# Editing a minibinder against a clostridial hydrogenase maturation protease

Our target is a hydrogenase maturation protease from Clostridia: MNKKVIAIGNRFMQDDGIALVVGKRIRELMVEKGVDVIISEADMNSCIEDIQPGDEVYVMDSTYYGILPGSITFSSLKSKKDKKYIASSMNGFKLMNTLMLYKKRLKVFFIGIEIASIEMKEGISKTLASKMDDICNHIIKLIL

Our starting binder is a helical protein of 91 residues: METRIERQFRKLLDVMREFLEELRENGGEELIEKFKKADYSDPEEVMELLEELFDIKEEEGLDEEKFMAFEPLVKAGGAAERVKREVLEEF

Modelled complex:
Amino acid sequence: MNKKVIAIGNRFMQDDGIALVVGKRIRELMVEKGVDVIISEADMNSCIEDIQPGDEVYVMDSTYYGILPGSITFSSLKSKKDKKYIASSMNGFKLMNTLMLYKKRLKVFFIGIEIASIEMKEGISKTLASKMDDICNHIIKLIL
Amino acid sequence: METRIERQFRKLLDVMREFLEELRENGGEELIEKFKKADYSDPEEVMELLEELFDIKEEEGLDEEKFMAFEPLVKAGGAAERVKREVLEEF
């Protein structure tokens, strides 16, 4: 059983890229602990082929709930109902459909990070940047 | 009072309207009707429509930056219902 983190988002839409930034920041520690980290814009195809029965997959993305910015949502994804919380990027959706079809022995979890700002502008908001250490530490504890 | 995130979201809705007008001008009326009729509580249906939208954007050379305004449609948090109500039903 291996753990895999899949970070999804769009870096050109402010905090919609928060999971990509977090994924990059935690990647070195995760790899050291035997956890693969895939950033959706670069590694998607090889990620899908390497997923094995019994793997734990953490899908990390932004959320738009209107709660405190930087809040972390954590849930298990087991059914079509849970798809409502799945990442919306083209690659993220295709990945989640593949993972749910490969349903035997996969454990799929969702890690959501609440946005502070959404504009057509590259880079995360100062609000989330100021909370970066807390966000990363929380997510590391959820995975490890 | 309107929050910052609410104001930012309203600006995205305006960009979506601009893209839909460009789509209509480039033979996309049938796809627009599909978006109007879609079940936005079904992420599979919405993602299939976004794939179709992406394909037409590439084929017709439509505005890439405006296309990105559609990203929130399937994000967790219920944004899709607002897009349906405020953009698609009136378009």

Let's look at the site. The binder's helix 1 lies along the target's loop from Ile115 to Met120, helix 3 meets Met90 and Phe93, and helix 4 reaches toward Tyr64 and the acidic Asp16 and Asp61. Throughout, target residues have three-letter names and binder residues are spelled out.

Every structure and binding effect here comes from computation, with nothing measured. Each mutant is built on the best design so far, the incumbent, and compared with it.

## Across the three contact helices

We begin with proline 43 to serine and methionine 47 to glutamine. The proline rests against Lys83 and Lys84, the methionine against Ser88, Met90 and Phe93. This pair is predicted to be very harmful, and no reliable complex emerges. Polar glutamine may suit that greasy patch poorly, though the edits aren't separated.

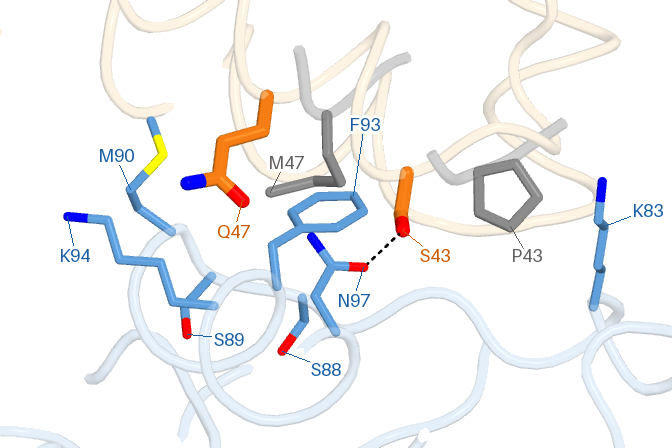
Proline 43 to serine and methionine 47 to glutamine near Lys83, Met90 and Phe93, with old side chains gray, new ones orange and target residues blue. Throughout, dashed lines are the polar contacts of just the one model drawn; the text goes by what most predictions agree on, which may be fewer bonds.

Next come leucine 12 to phenylalanine and glutamate 71 to valine. The leucine touches Met13, Ile118 and Met120, while the glutamate sits near the like charge of Asp16. Predicted binding weakens sharply, leaving no trustworthy pose. Removing a repulsion evidently isn't enough; perhaps the ring or the branched valine fits badly.

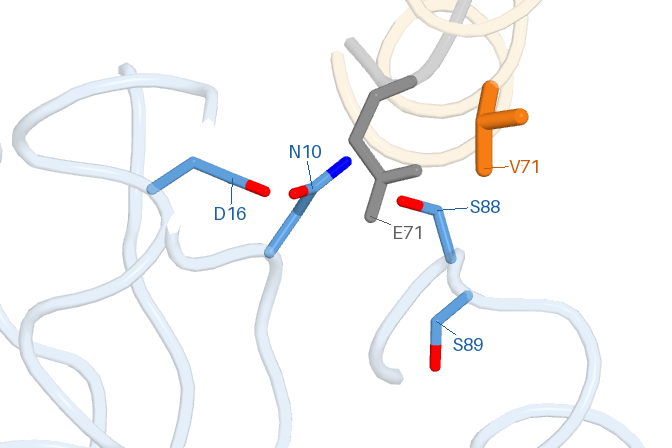
Glutamate 71 to valine, overlaid on the incumbent's pose near Asp16 and Ser88.

Now take valine 15 to threonine, proline 72 to serine and lysine 75 to arginine. The valine touches Met120, the proline touches Tyr64, and the lysine forms salt bridges with Asp16 and Asp61. The combination is predicted to be harmful. The binder shifts: threonine only grazes Met120, serine hydrogen-bonds to Asp16, and arginine bonds to Asn91 in place of the acids. Losing those salt bridges, along with methionine 47's contact with Phe93, may explain the cost.

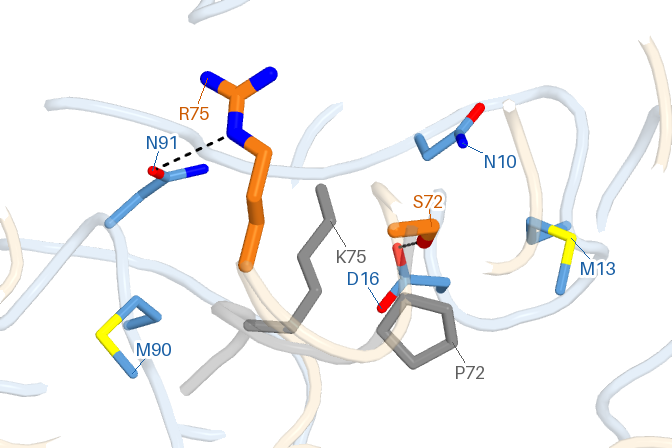
Lysine 75 to arginine and proline 72 to serine near Asp16 and Asn91, with the old binder overlaid on the new pose.

Still on the starting design, we change leucine 12 to histidine, proline 43 to serine and methionine 68 to phenylalanine. The leucine lies against Met13, Ile118 and Met120, the proline against Lys83 and Lys84, and the methionine against Met13. These edits are predicted to strengthen binding, and the mutant becomes the incumbent.

In a shifted pose, histidine hydrogen-bonds to the Ile118 backbone, serine meets Ile86 and Phe93, and phenylalanine covers Asn10, Phe12 and Met13. Arginine 4 also gains bonds to Glu114 and the Ile67 backbone. The broader aromatic contact could help, but credit is shared. Since serine 43 is tolerated here, glutamine 47 looks the likelier problem in our first mutant.

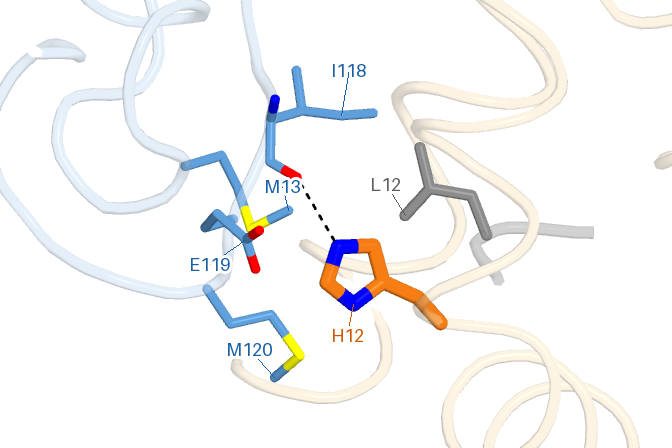
Leucine 12 to histidine beside Met13, Ile118 and Met120.

## Helix 1 and the neighboring helices

Consider isoleucine 5 to arginine, leucine 50 to asparagine and alanine 69 to isoleucine. Isoleucine 5 nestles against Tyr64, Gly66 and Ile115, the leucine touches Met90, and the alanine touches Met120. The predicted harm is large, with no dependable placement of the binder. Nonpolar contacts turn polar and a small residue grows, and either change could spoil the packing.

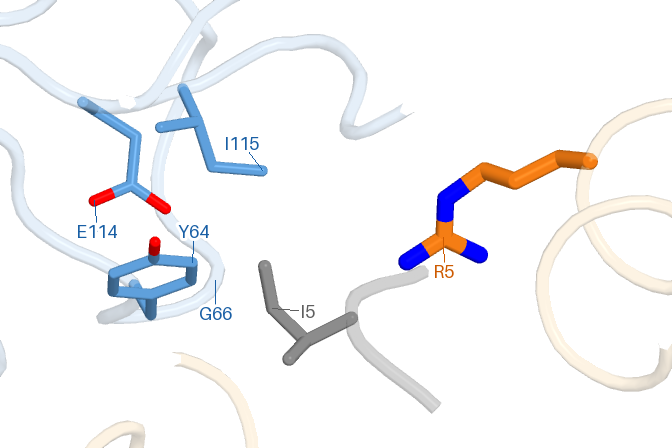
Isoleucine 5 to arginine, overlaid on the incumbent's pose near Tyr64 and Ile115.

What about arginine 4 to proline with phenylalanine 68 to tyrosine? The arginine pairs with Glu114 and bonds to the backbone of Ile67, Ile115 and Ala116; the ring covers Asn10, Phe12 and Met13. Binding is predicted to weaken greatly, and the pose becomes uncertain. Proline cannot donate those hydrogen bonds, and tyrosine might bury an unpaired hydroxyl.

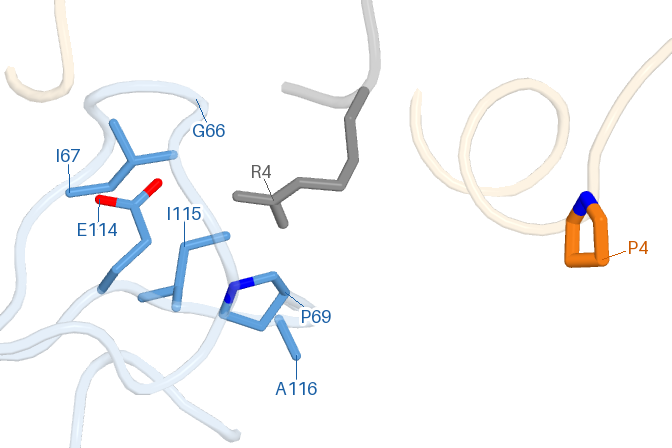
Arginine 4 to proline, overlaid on the incumbent's pose near Ile67, Glu114 and Ile115.

## Helix 4 and the acidic patch

Our next edits are glutamate 71 to tyrosine and lysine 75 to arginine. At this point the glutamate just brushes Met90, while the lysine pairs with Asp16 and touches Ser88. Together they are predicted to be very helpful, and both are carried forward.

The pose shifts again. Tyrosine lies along Ala87, Ser88 and Ser89 and bonds to the Ala87 backbone. Arginine bridges Asp16 and Asp61, and hydrogen-bonds to Ser62, Tyr64 and the backbone of Ser62, Ile86 and Ala87. Helix 3 gains packing against Phe93. Arginine's broad, flat head can serve several acceptors at once, which plausibly suits this patch. But it also appeared in a harmful mutant, so its value seems to depend on its neighbors.

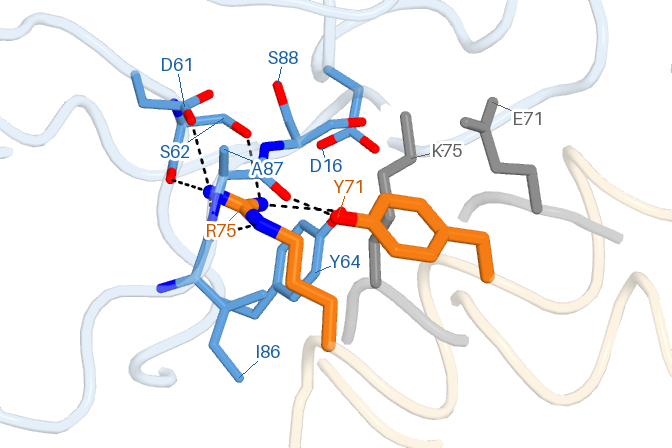
Lysine 75 to arginine and glutamate 71 to tyrosine beside Asp16, Asp61, Ala87 and Ser88.

Now we try valine 15 to alanine and alanine 79 to glycine. The valine touches Met120, and the alanine, in a loop, skims Tyr64. This mutant is predicted to weaken binding severely and has no credible pose. Lost packing or a floppier backbone could contribute, though such modest contacts hardly explain the size of the effect.

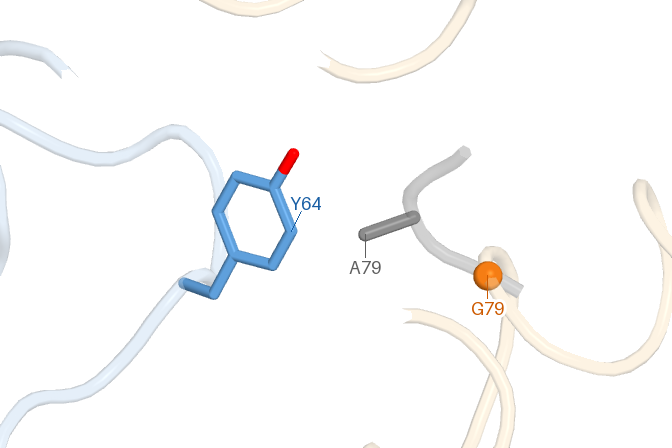
Alanine 79 to glycine near Tyr64.

Then come glutamate 51 to aspartate, phenylalanine 54 to glutamate and arginine 75 to leucine. The glutamate touches Phe93, the ring meets Met90 and Phe93, and the arginine holds the network around Asp16 and Asp61. The set is predicted to be very harmful, giving no convincing complex. A likely reason is mismatched chemistry: charge on a greasy surface, and hydrocarbon against acids.

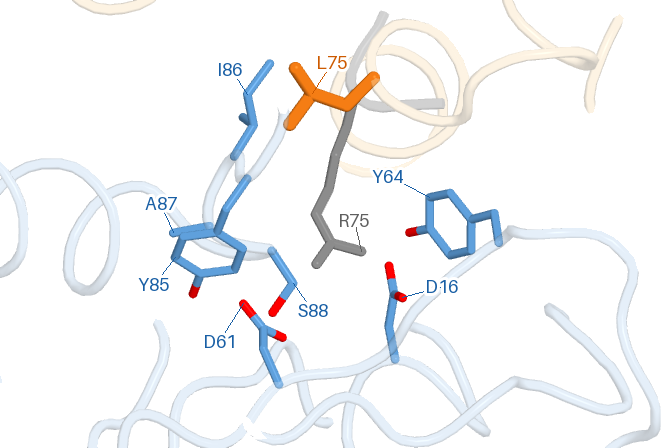
Arginine 75 to leucine, overlaid on the incumbent's pose near Asp16, Asp61 and Tyr64.

## The rim of the interface

Here we change lysine 11 to tyrosine and serine 41 to tryptophan. The lysine forms a salt bridge with Glu119; the serine, in a loop, has no lasting target contact. Predicted binding falls steeply, and the binder cannot be placed reliably. Tyrosine gives up the charge pair, while tryptophan might disturb the loop.

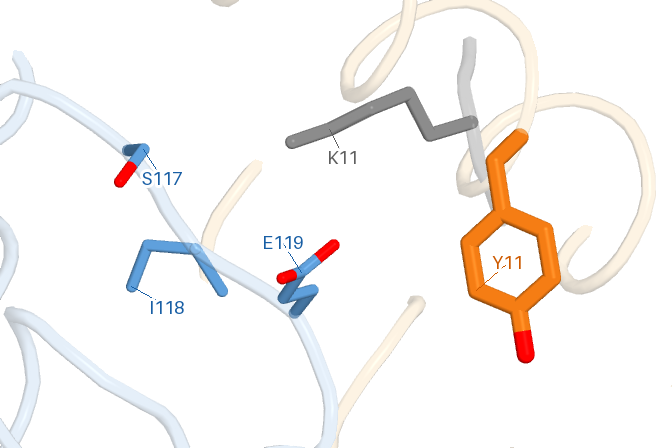
Lysine 11 to tyrosine beside Ser117, Ile118 and Glu119.

Next are serine 41 to glutamate and glutamate 64 to glutamine, neither at a position that steadily touches the target. The edits are predicted to do great harm, again without a reliable pose. The contacts don't explain this result.

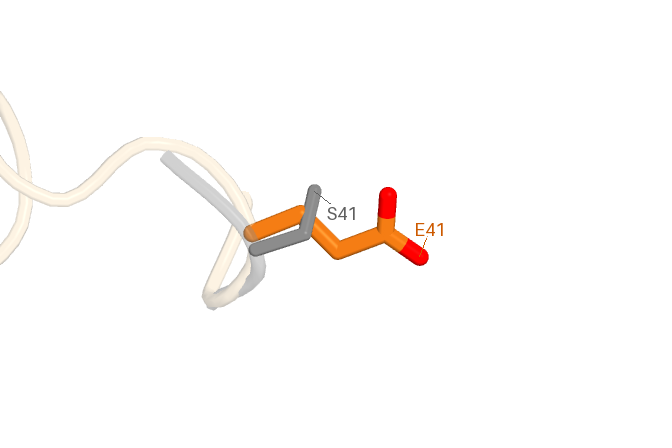
Serine 41 to glutamate, overlaid on the incumbent's pose, with no target residue near enough to draw.

## The faces toward Tyr64, Ala87 and Phe93

Take isoleucine 5 to threonine and tyrosine 71 to asparagine. The isoleucine contacts Tyr64, Gly66 and Ile115, and the tyrosine lies along Ala87 to Ser89. Binding is predicted to be much weaker, with the arrangement unresolved. Both replacements are smaller and more polar, so lost packing is a reasonable guess.

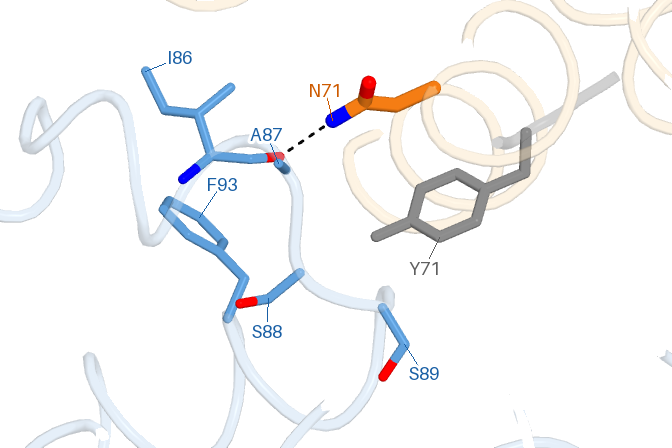
Tyrosine 71 to asparagine near Ala87, Ser88 and Ser89.

Another mutant combines lysine 11 to tyrosine, phenylalanine 54 to tyrosine and alanine 76 to serine. The original residues meet Glu119, the Met90 and Phe93 patch, and Tyr64, respectively. The prediction is strongly harmful, and no clear pose forms. The Glu119 salt bridge is again sacrificed, but hydroxyls added to nonpolar contacts could matter too.

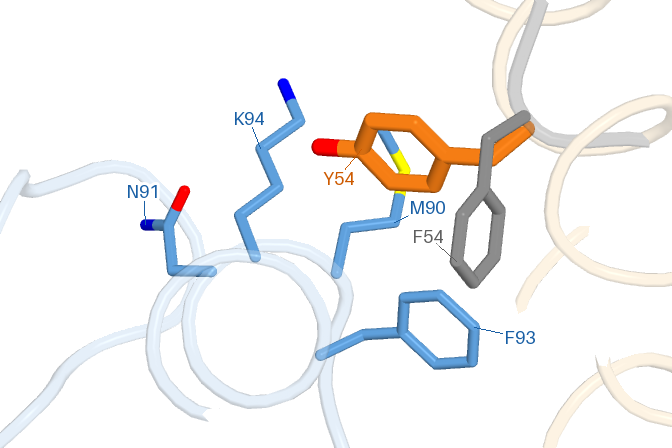
Phenylalanine 54 to tyrosine, overlaid on the incumbent's pose near Met90 and Phe93.

We move to methionine 47 to aspartate, phenylalanine 54 to glutamate and glutamate 64 to asparagine. The methionine touches Ile86 and Phe93, the ring touches Met90 and Phe93, and the glutamate has no steady partner. These are predicted to weaken binding drastically, leaving the complex in doubt. Burying carboxylates against this hydrophobic patch is probably costly.

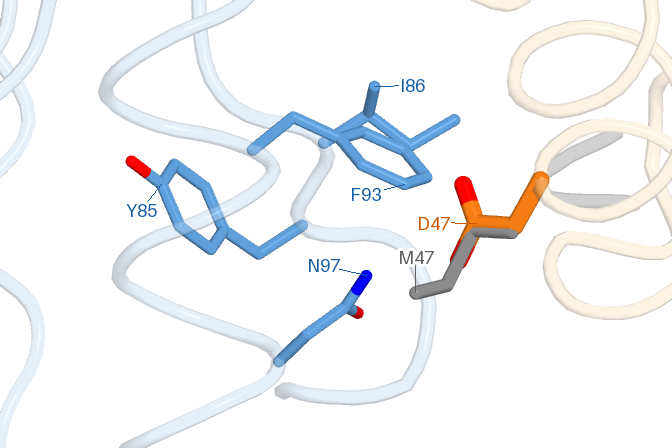
Methionine 47 to aspartate, overlaid on the incumbent's pose near Ile86 and Phe93.

## Contacts with the target's backbone

Now consider arginine 4 to glycine, tyrosine 71 to phenylalanine and arginine 75 to asparagine. All the original side chains hydrogen-bond to target backbone, and the arginines also pair with Glu114, Asp16 and Asp61. A large loss of binding is predicted, with no dependable pose. Removing so much polar bonding could account for it, though we can't tell what the tyrosine's hydroxyl alone is worth.

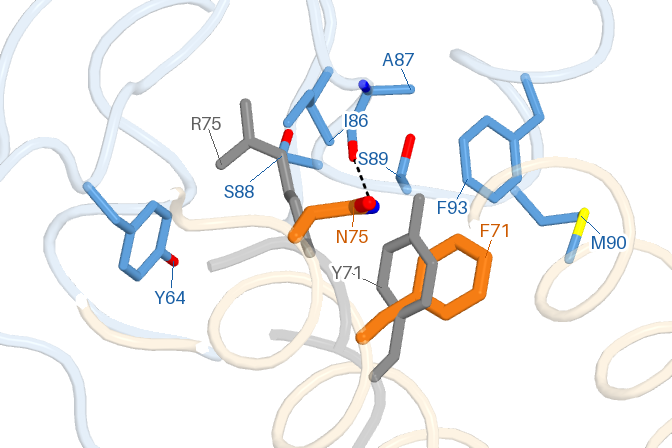
Arginine 75 to asparagine and tyrosine 71 to phenylalanine near Tyr64, Ile86 and Ala87.

We also try glutamine 8 to serine and glutamate 60 to phenylalanine. The glutamine bonds to Ser117 and the Ile118 backbone; the glutamate makes no lasting target contact. The pair is predicted to be helpful, and this mutant takes over as the incumbent.

Serine keeps the backbone bond and touches Ser117 and Ile118, while phenylalanine 60 has no steady partner. Phenylalanine 9 and proline 72 now reach Ile118, although arginine 4 loses its salt bridge. The smaller serine may let the loop settle closer, but an indirect effect from position 60 remains possible.

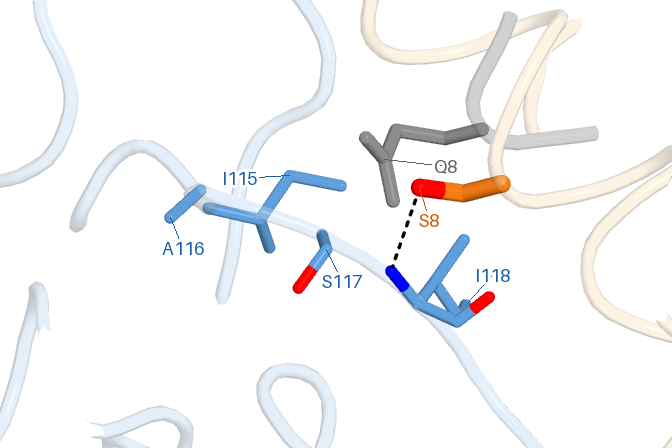
Glutamine 8 to serine beside Ser117 and Ile118.

## The interface as a whole

That mutant is the best overall, predicted to bind much more strongly than the start, with a confidently modelled interface: METRIERSFRKHLDVMREFLEELRENGGEELIEKFKKADYSDSEEVMELLEELFDIKEEFGLDEEKFFAFYPLVRAGGAAERVKREVLEEF

It carries serine 8, histidine 12, serine 43, phenylalanine 60, phenylalanine 68, tyrosine 71 and arginine 75.

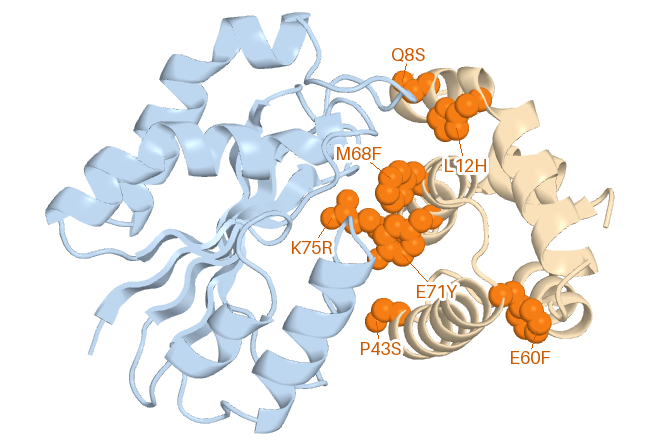
The final complex, with the target pale blue, the binder pale orange and side chains changed from the start as orange spheres.

So what does this target want? Remembering that the edits always came in groups, the predictions favor arginine 75 at Asp16 and Asp61, together with tyrosine 71 along Ala87 to Ser89. They favor nonpolar side chains at 47, 50 and 54 over Ile86, Met90 and Phe93, and phenylalanine 68 against Phe12 and Met13.

On helix 1, they favor arginine 4 and a small serine 8 bonding to target backbone, lysine 11 facing Glu119, and isoleucine 5, histidine 12 and valine 15 for packing. They argue against making the greasy contacts polar or charged, stripping away the arginines, or assuming that a position is free to change because it doesn't touch the target.